# Notebook: a nanobody on a mixed greasy and charged face of valyl-tRNA synthetase

The target was valyl-tRNA synthetase from Bacteroidia, an enzyme that joins valine to its tRNA; the sequence used may be only one domain of it. The binder was a nanobody, which meets its target mainly through three loops, CDR1, CDR2 and CDR3.

The site posed a mixed chemical problem. Greasy side chains lay beside acidic ones, and stretches of exposed backbone offered hydrogen bonds to any partner that could reach them. A binder had to cover the first, balance the second and satisfy the third, all at once.

Every structure and every change in binding described here came from a model, and none was measured at the bench.

Target sequence: MIKHIVMFKLIDFPSAEEKLAKMQEIKERLEALKEKIDYLRAIRVDFNVNPVESWDLILTTELDSLEDVARYAAHPDHVAVSKEVIAAVKADRACVDYSF

Starting nanobody sequence: QVQLVESGGGLVQAGGSLRLSCAASGYTDSIGSTGWFRQAPGKEREGVAAMNNENDYTLYADSVKGRFTISRDKGKNTVYLQMDSLKPEDTATYYCAALLKGVSSPGGRHWGQGTQVTVSS

A model of the two together, with the target as the first chain:
Amino acid sequence: MIKHIVMFKLIDFPSAEEKLAKMQEIKERLEALKEKIDYLRAIRVDFNVNPVESWDLILTTELDSLEDVARYAAHPDHVAVSKEVIAAVKADRACVDYSF
Amino acid sequence: QVQLVESGGGLVQAGGSLRLSCAASGYTDSIGSTGWFRQAPGKEREGVAAMNNENDYTLYADSVKGRFTISRDKGKNTVYLQMDSLKPEDTATYYCAALLKGVSSPGGRHWGQGTQVTVSS
């Protein structure tokens, strides 16, 4: 099985309230993919709580193979979340895939 | 290794305009976001406007929407804040900040030294 882990760094927001609202929207839209993508075994989004670190979100997904990771990335519902909710406010992205 | 220098501040009457500049030097390709912040005496620093350097998406504080515009000139590595219809409550030191890509360290944000904006009634 593959653990697919993505970290996001968001741009600056005028207020902490607006930034948190966007982070919550990202979490809800990504986690809702669990019900839409039948080969997606697990998905969760967690927020950074350490104010001295600059990465804001971690996305953790589980899939059976790297082929399924590619299918997930290209899935229309995932692409819609990425384009509509994340792309405008994403300053940086990092990713690691490991087997377990 | 990014340095930011603000300029364009000054004294202006209410209803007037100013244009602030934030000139970036060093490893400017590492900048993921540029923003303008301000701090009035006795107050906390607050966000004014921000820009995604990848796609030019912009955000504004509600208090400045319709009056302030963030923009940039990629060729000059410079981000601007056009401030129109200025009010006395806009009086503050204005700072630009750059949020760096690939940096996890605390305050992966670099700050300029600030430029004073004073709006008289």
């Amino acid at each position: 099985m593959i653990k697919h882990i993505v970290m996001f760094k968001l741009i600056d927001f005028p207020s902490a309230e607006e930034k948190l609202a966007k982070m919550q929207e990202i979490k809800e839209r990504l986690e809702a993919l669990k019900e839409k993508i039948d080969y997606l075994r697990a998905i969760r989004v967690d927020f950074n709580v350490n104010p001295v670190e600059s990465w804001d979100l971690i996305l953790t997904t589980e899939l059976d193979s790297l082929e399924d990771v590619a299918r997930y990335a290209a899935h229309p519902d995932h692409v819609a979340v990425s384009k509509e909710v994340i792309a405008a406010v994403k300053a940086d992205r990092a990713c690691v895939d490991y087997s377990f | 290794q990014v340095q930011l220098v603000e300029s364009g501040g000054g004294l202006v009457q209410a209803g007037g305009s100013l244009r602030l500049s934030c000139a970036a030097s060093g490893y400017t390709d590492s900048i993921g976001s540029t923003g303008w912040f301000r701090q009035a005496p006795g107050k906390e620093r607050e966000g004014v406007a921000a820009m995604n350097n990848e796609n030019d998406y912009t955000l504004y504080a509600d208090s400045v929407k319709g009056r302030f515009t963030i923009s940039r000139d990629k060729g000059k590595n410079t981000v601007y804040l056009q401030m129109d219809s200025l009010k006395p409550e806009d009086t503050a030191t204005y700072y630009c900040a750059a949020l760096l890509k690939g940096v996890s360290s605390p305050g992966g944000r670099h700050w300029g030294q600030g430029t004073q904006v004073t709006v008289s009634s």

Residues are numbered sequentially along each chain shown. On the target, I11, F13 and P14 formed the greasy part, D12 and D92 supplied negative charge, and A87, A88 and K90 offered backbone. A loop from V52 to W55 bordered the site. In the starting design, CDR2 covered the greasy part and the A87 to K90 stretch, CDR3 ran along K9, D92 and the V52 to W55 loop, and binder R109 formed a salt bridge with target D12.

## 1. S33R with S105D

Assuming the binder acquired S33R and S105D, the complex with the target was predicted to be much less stable. The starting design stayed the best design so far. In CDR1, S33 had rested against target I11; in CDR3, S105 had only grazed V52 and S54. The model could not place either new side chain reliably, so its contacts cannot be described. Arginine is far larger than serine and charged, which may have suited the spot beside I11 poorly.

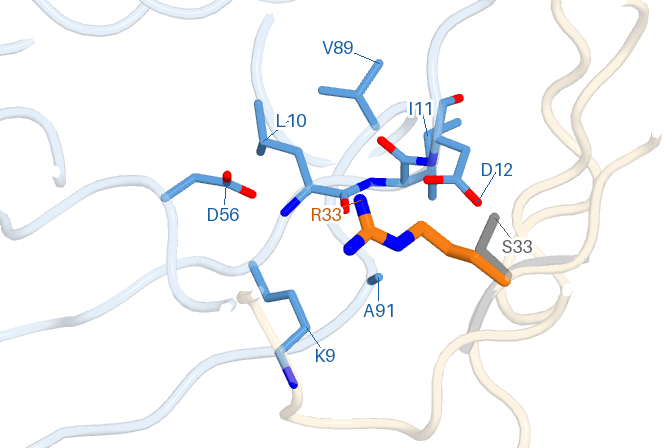
Close-up of S33R laid onto the earlier design's pose, with the old side chain gray, the new one orange and target residues including I11, D12 and A91 blue. These views use one predicted model apiece and draw its polar contacts as dashes; the description keeps to bonds found in a majority of the models.

## 2. L99I with G108S

Consequence of L99I and G108S, both in CDR3: strengthened binding, by prediction. Both edits were carried forward in a new best design so far. I99 kept the contacts L99 had made with target K9 and I11, as expected of a side chain equally greasy and equal in size. G108 had touched nothing steadily, while S108 lightly met K9 and S54. Binder Y57 also gained contact with I11. The small polar group added at 108 may have helped, but the edits were not separated.

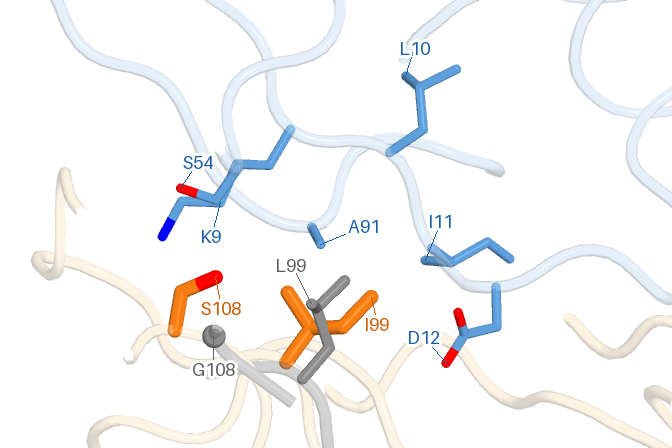
Close-up of L99I and G108S, with target residues including K9, I11 and S54 drawn.

## 3. L59W with S104P

Binding strength for the L59W and S104P variant was predicted to be far lower than for the best design so far, which was kept. L59, in CDR2, had nestled against target I11, F13 and P14. S104, in CDR3, had lightly touched S54 and W55. Neither replacement could be placed with confidence. Tryptophan is much bulkier than leucine, so it may have been too large for this greasy spot.

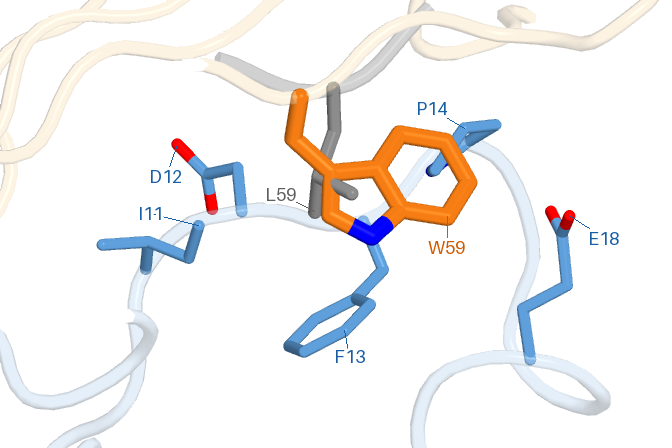
Close-up of L59W, with target residues including I11, F13 and P14 drawn.

## 4. Y57W with S108A

Assuming the binder acquired Y57W and S108A, the modelled complex was less stable, and neither edit was kept. In CDR2, Y57 had lain against target I11, A88 and V89; W57 held on to A88 alone. In CDR3, A108 still brushed K9 and S54, as S108 had. Binder A61 picked up contact with P14. The larger tryptophan ring probably fitted less well beside I11 and V89, though the loss of the serine hydroxyl could also have counted.

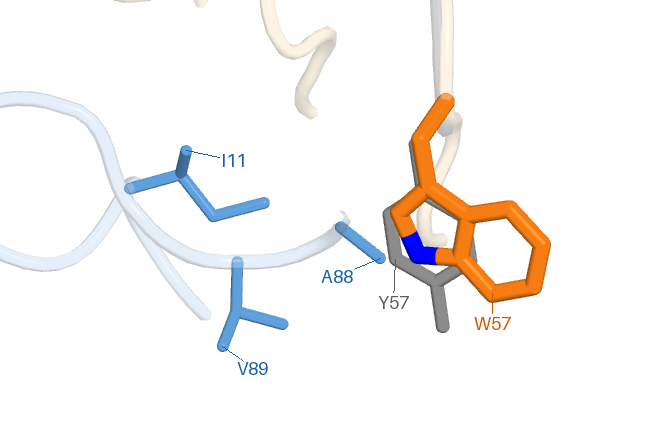
Close-up of Y57W, with target residues I11, A88 and V89 drawn.

## 5. N55F with S105N

Consequence of N55F and S105N: weakened binding, as computed. The best design so far did not change. The side chain of N55, in CDR2, had hydrogen-bonded to the backbone of target A87. F55 merely leaned on A87, since phenylalanine has no polar group to make such a bond. In CDR3, N105 gained a side-chain hydrogen bond to the backbone of V52 and fuller contact with V52, E53 and S54. Those gains evidently did not make up the difference. The lost bond at 55 is a plausible cause, not an isolated one.

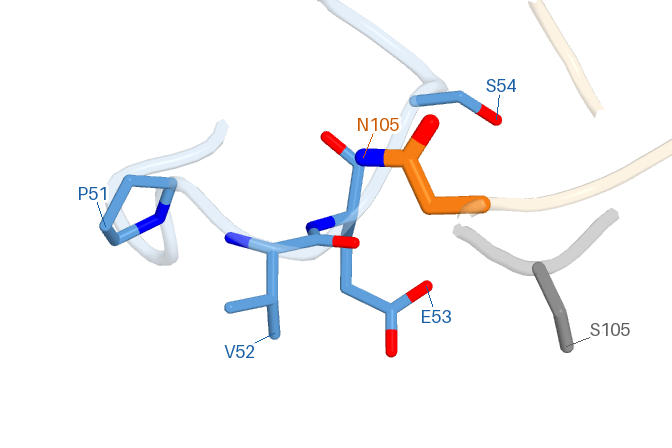
Close-up of S105N, with target residues P51, V52, E53 and S54 drawn.

## 6. G32A with V103G

Binding strength for the G32A and V103G variant was predicted to be about level with the best design so far, which was retained. In CDR1, A32 settled against target A91, which G32 had only grazed. In CDR3, position 103 lost its backbone hydrogen bond to K9, but binder G102 gained one to the same residue. S33 and G107 also gained hydrogen bonds, to the backbone of D12 and V52. Against that, N52 lost its bond to A87, and Y57 and L59 drew away from I11. Gains and losses may simply have offset each other.

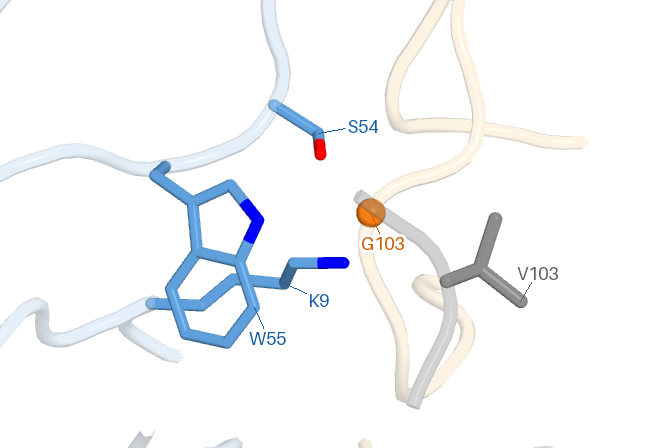
Close-up of V103G, with target residues K9, S54 and W55 drawn.

## 7. I99Q with P106G

Assuming the binder acquired I99Q and P106G, both in CDR3, the complex was predicted to be much less stable. Neither was carried forward. I99 had covered target K9 and I11. Q99 left both and hydrogen-bonded to D12 instead. G106 gained a backbone-to-backbone hydrogen bond with V52, where P106 had made no steady contact. A polar amide is a poor substitute for a greasy side chain beside isoleucine, which is the likeliest reason.

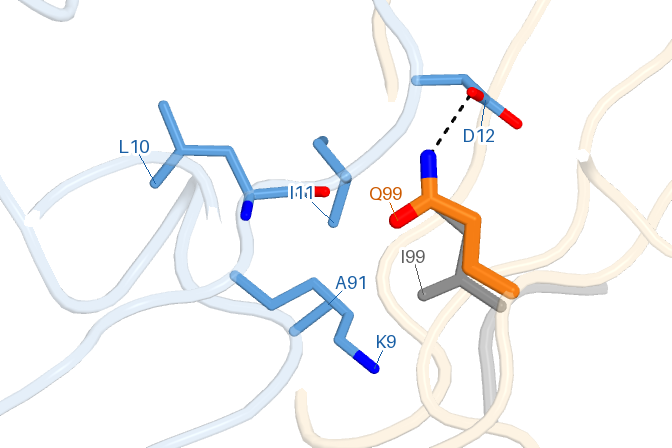
Close-up of I99Q, with target residues including K9, I11 and D12 drawn.

## 8. Y57F with S105G

Consequence of Y57F and S105G: strengthened binding, again by prediction. Both edits entered the new best design so far. F57, in CDR2, kept all of Y57's contacts with target I11, A88 and V89. In CDR3, S105 had only skimmed E53 and S54, whereas the backbone of G105 hydrogen-bonded to S54. Phenylalanine lacks tyrosine's polar hydroxyl, which may have suited these greasy neighbours. The share owed to each edit is unknown.

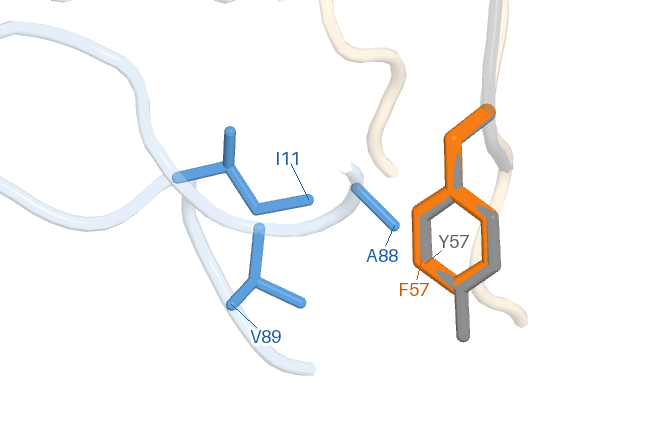
Close-up of Y57F, with target residues I11, A88 and V89 drawn.

## 9. L59F with G102S

Binding strength for the L59F and G102S variant was predicted to be far lower than for the best design so far, which stood. F59, in CDR2, kept target I11 and F13 but lost P14, although binder A61 took up contact there. F57 also came away from V89. In CDR3, S102 preserved the backbone hydrogen bond to D92. The flat, larger phenylalanine ring may have filled leucine's place badly, but G102S cannot be cleared.

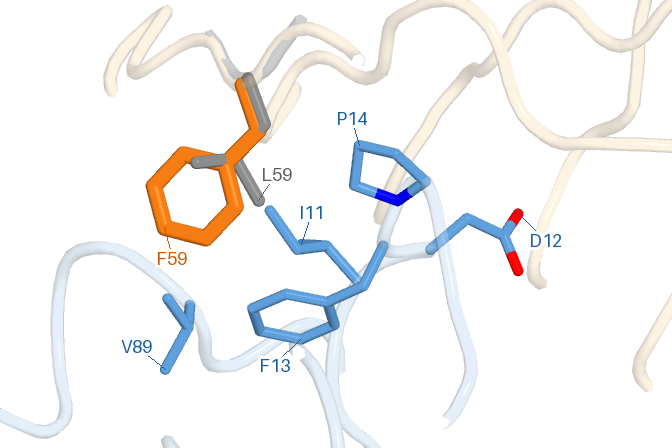
Close-up of L59F, with target residues including I11, F13 and P14 drawn.

## 10. K101S with R109Y

Assuming the binder acquired K101S and R109Y, both in CDR3, the complex was modelled as much less stable, and the edits were dropped. S101 still touched target D92, as K101 had, but without a positive charge. Y109 made no steady contact, so R109's salt bridge with D12 was gone. Taking positive charge away from two acidic residues probably cost binding, with the broken salt bridge the clearer loss.

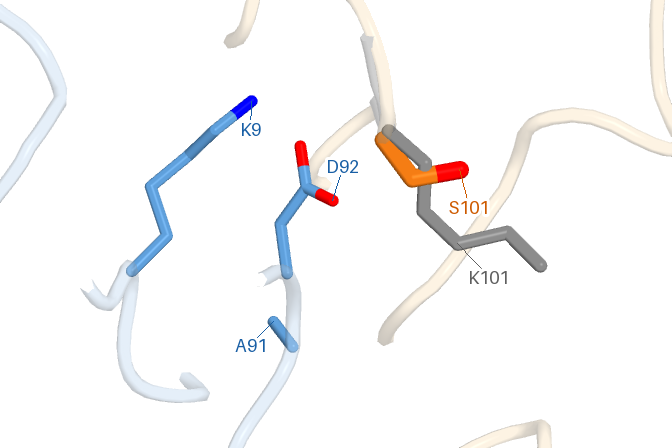
Close-up of K101S, with target residues K9, A91 and D92 drawn.

## 11. N55A with L59G

Consequence of N55A and L59G, both in CDR2: greatly weakened binding, according to the model. The best design so far remained in place. A55 could only brush target A87 and A88, without N55's hydrogen bond to the backbone of A87. G59 reached nothing, so L59's contacts with I11, F13 and P14 disappeared. I99 gained A91, a small return. Glycine has no side chain with which to cover a greasy patch, and that probably contributed heavily.

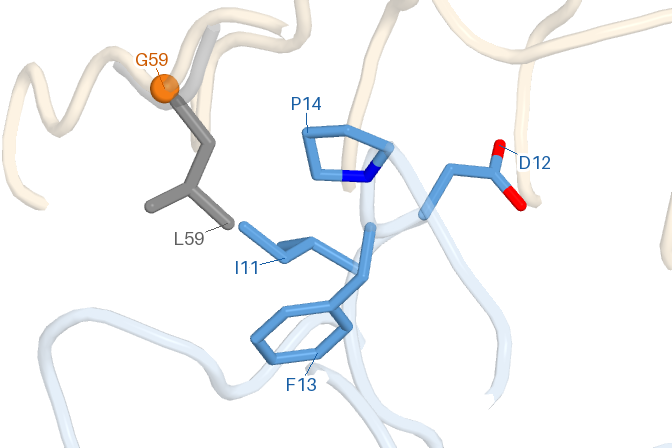
Close-up of L59G, with target residues I11, D12, F13 and P14 drawn.

## 12. S104N with G105N

Binding strength for the S104N and G105N variant was predicted to be far lower than for the best design so far, and neither CDR3 edit was retained. N104 kept S104's hydrogen bond to target W55. N105 lost the backbone bond G105 had made to S54, but its side chain bonded to the backbone of V52 and rested on V52 and E53. These contacts do not explain so large a drop.

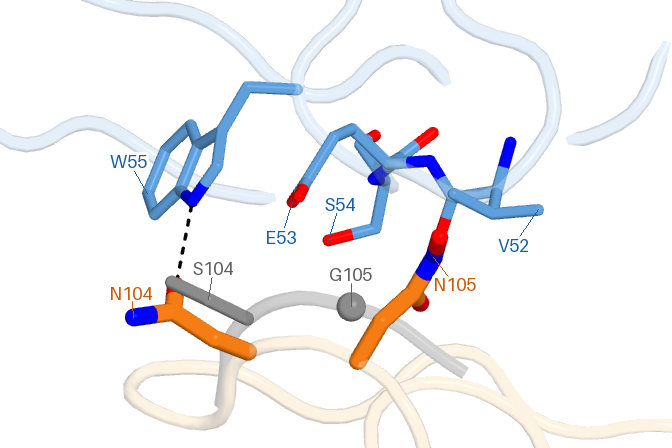
Close-up of S104N and G105N, with target residues V52, E53, S54 and W55 drawn.

## 13. I99Q with G105T

Assuming the binder acquired I99Q and G105T, the complex was predicted to be much less stable, so the best design so far was unchanged. Q99 gave up I99's contacts with target K9 and I11 for a hydrogen bond to the backbone of L10. T105 bonded through its side chain to the backbone of V52 and S54, and touched V52 and E53. As before with glutamine at 99, a new polar bond did not appear to repay the lost greasy contact.

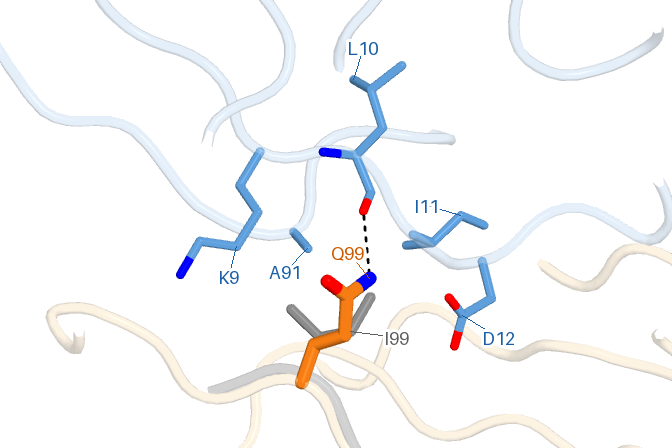
Close-up of I99Q, with target residues including K9, L10 and I11 drawn.

## 14. S33N with S108L

Consequence of S33N and S108L: greatly weakened binding, in the prediction. Neither went forward. In CDR1, N33 kept target I11 and added hydrogen bonds to both the side chain and the backbone of D12. In CDR3, L108 touched K9 and S54 but could not make S108's hydrogen bond to K9. That loss may have mattered, yet the contacts as a whole do not account for the size of the fall.

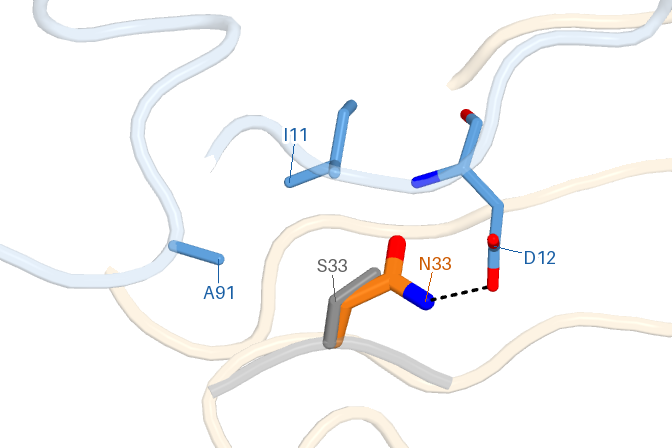
Close-up of S33N, with target residues I11, D12 and A91 drawn.

## 15. N52R with I99H

Binding strength for the N52R and I99H variant was predicted to be far lower than for the best design so far, which was kept. N52, in CDR2, had touched target I11 and hydrogen-bonded to the backbone of A87, A88 and K90. I99 had covered K9 and I11. The model offered no dependable placement for either new residue. Arginine is longer than asparagine and charged, so it may not have fitted where the shorter amide had.

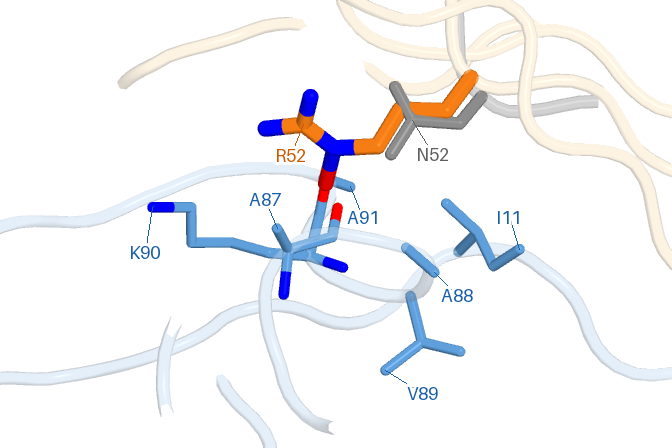
Close-up of N52R, with target residues including I11, A87, A88 and K90 drawn.

## 16. N52I with I99Y

Assuming the binder acquired N52I and I99Y, the computed complex was much less stable, and both edits were set aside. The same contacts were at stake: N52 with I11 and the backbone of A87, A88 and K90, and I99 with K9 and I11. Again, neither replacement was placed reliably. Isoleucine's side chain cannot hydrogen-bond, so N52's bonds could not have been kept, a likely part of the cost.

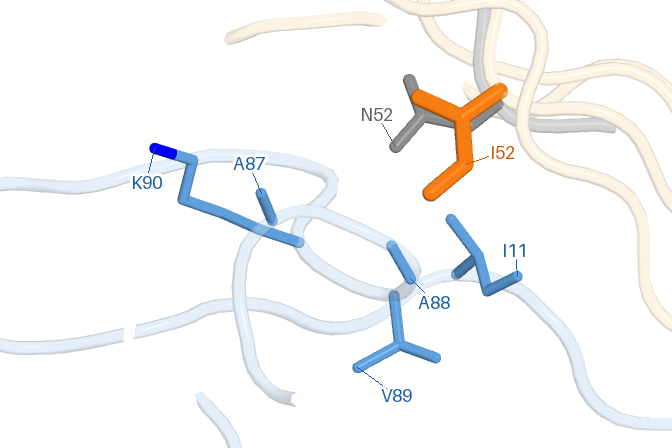
Close-up of N52I, with target residues including I11, A87, A88 and K90 drawn.

## 17. L100I with S104P

Consequence of L100I and S104P, both in CDR3: weakened binding, as predicted. The best design so far held. I100 kept the backbone hydrogen bond to target K9 that L100 had made. P104 lost S104's bond to W55 and only grazed E53 and S54, while S108 lost its bond to K9. Proline's side chain has no polar group to replace serine's, which may explain part of the decline.

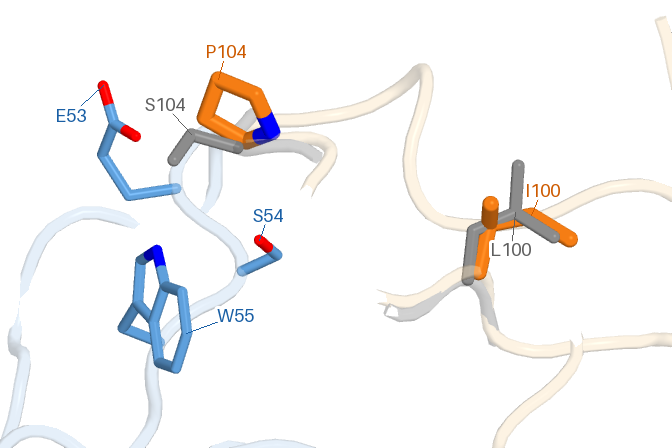
Close-up of L100I and S104P, with target residues E53, S54 and W55 drawn.

## 18. S33E with R109Q

Binding strength for the S33E and R109Q variant was predicted to be far lower than for the best design so far, and neither edit was adopted. S33 had sat against target I11, and R109 had paired with D12. Neither new side chain could be positioned with confidence. Glutamine carries no charge, so it could not have restored the salt bridge, and glutamate would have added negative charge to an already acidic area.

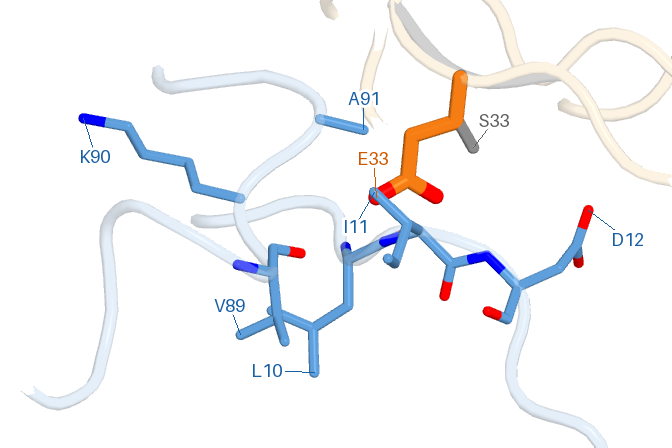
Close-up of S33E laid onto the earlier design's pose, with target residues including I11, D12 and K90 drawn.

## 19. T34S with D56G

Assuming the binder acquired T34S, in CDR1, and D56G, in CDR2, the complex was predicted to be more stable. Both edits were carried into a new best design so far. Neither position touched the target steadily before or after. Nearby, S33 gained a side-chain hydrogen bond to the backbone of target D12, while L59 lost contact with I11. Any benefit must have been indirect, and the contacts do not settle its origin.

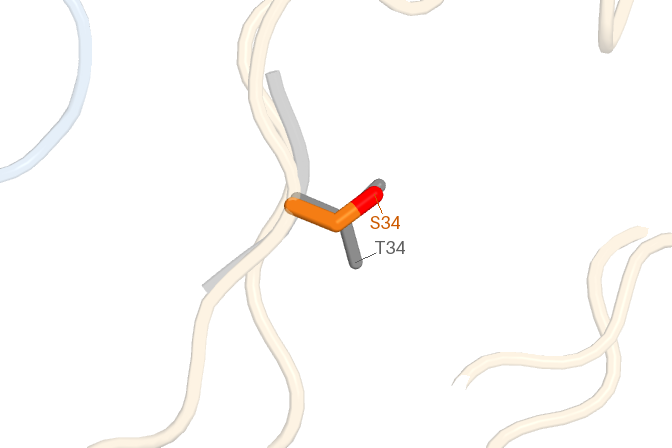
Close-up of T34S, where no target residue is close enough to be drawn.

## The final design

The last variant was the overall best, predicted to bind far better than the starting design. It carried L99I, G108S, Y57F, S105G, T34S and D56G.

Final nanobody sequence: QVQLVESGGGLVQAGGSLRLSCAASGYTDSIGSSGWFRQAPGKEREGVAAMNNENGFTLYADSVKGRFTISRDKGKNTVYLQMDSLKPEDTATYYCAAILKGVSGPGSRHWGQGTQVTVSS

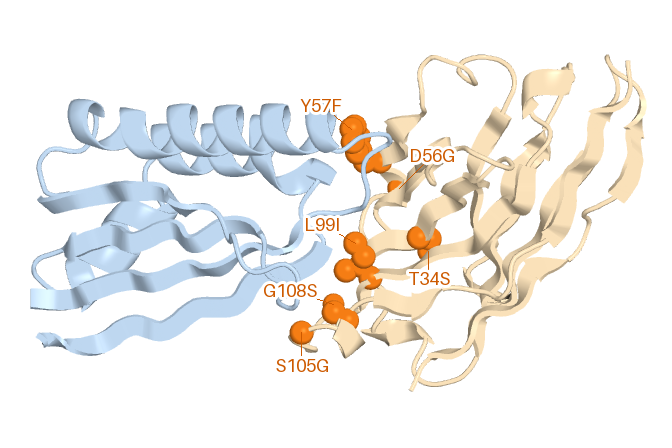
The whole final complex, with the target pale blue, the binder pale orange and the side chains that differ from the start shown as orange spheres.

## What this target wants from a binder

The predictions favored greasy side chains of the right size against I11, F13 and P14. At binder position 59, leucine was preferred: tryptophan, phenylalanine and glycine all came in losing pairs. At 99, isoleucine served well, while glutamine failed with two different partners, and histidine and tyrosine failed alongside changes at 52. At 57, phenylalanine looked suitable and tryptophan did not.

Positive charge was favored opposite the acids. R109 paired with D12, and both variants without it fell far behind, though each carried a second edit. K101 beside D92 was tested only once, together with R109, so its own value is unclear.

The exposed backbone called for compact polar side chains. N52 served A87, A88 and K90, and N55 served A87; every replacement tried at either position came in a losing variant. S33 appeared best left small, since arginine, glutamate and asparagine all accompanied large losses, even where asparagine gained bonds.

Along the V52 to W55 loop, glycine at 105 and serine at 104 and 108 were the favored choices. Bulkier residues at 105 brought new bonds but no predicted gain, so adding contacts there is a poor guide by itself. The things to avoid are oversized rings at 59, polar groups at 99, and the loss of R109's charge. Because the edits came in pairs, each lesson remains a lead to be tested singly, and then at the bench.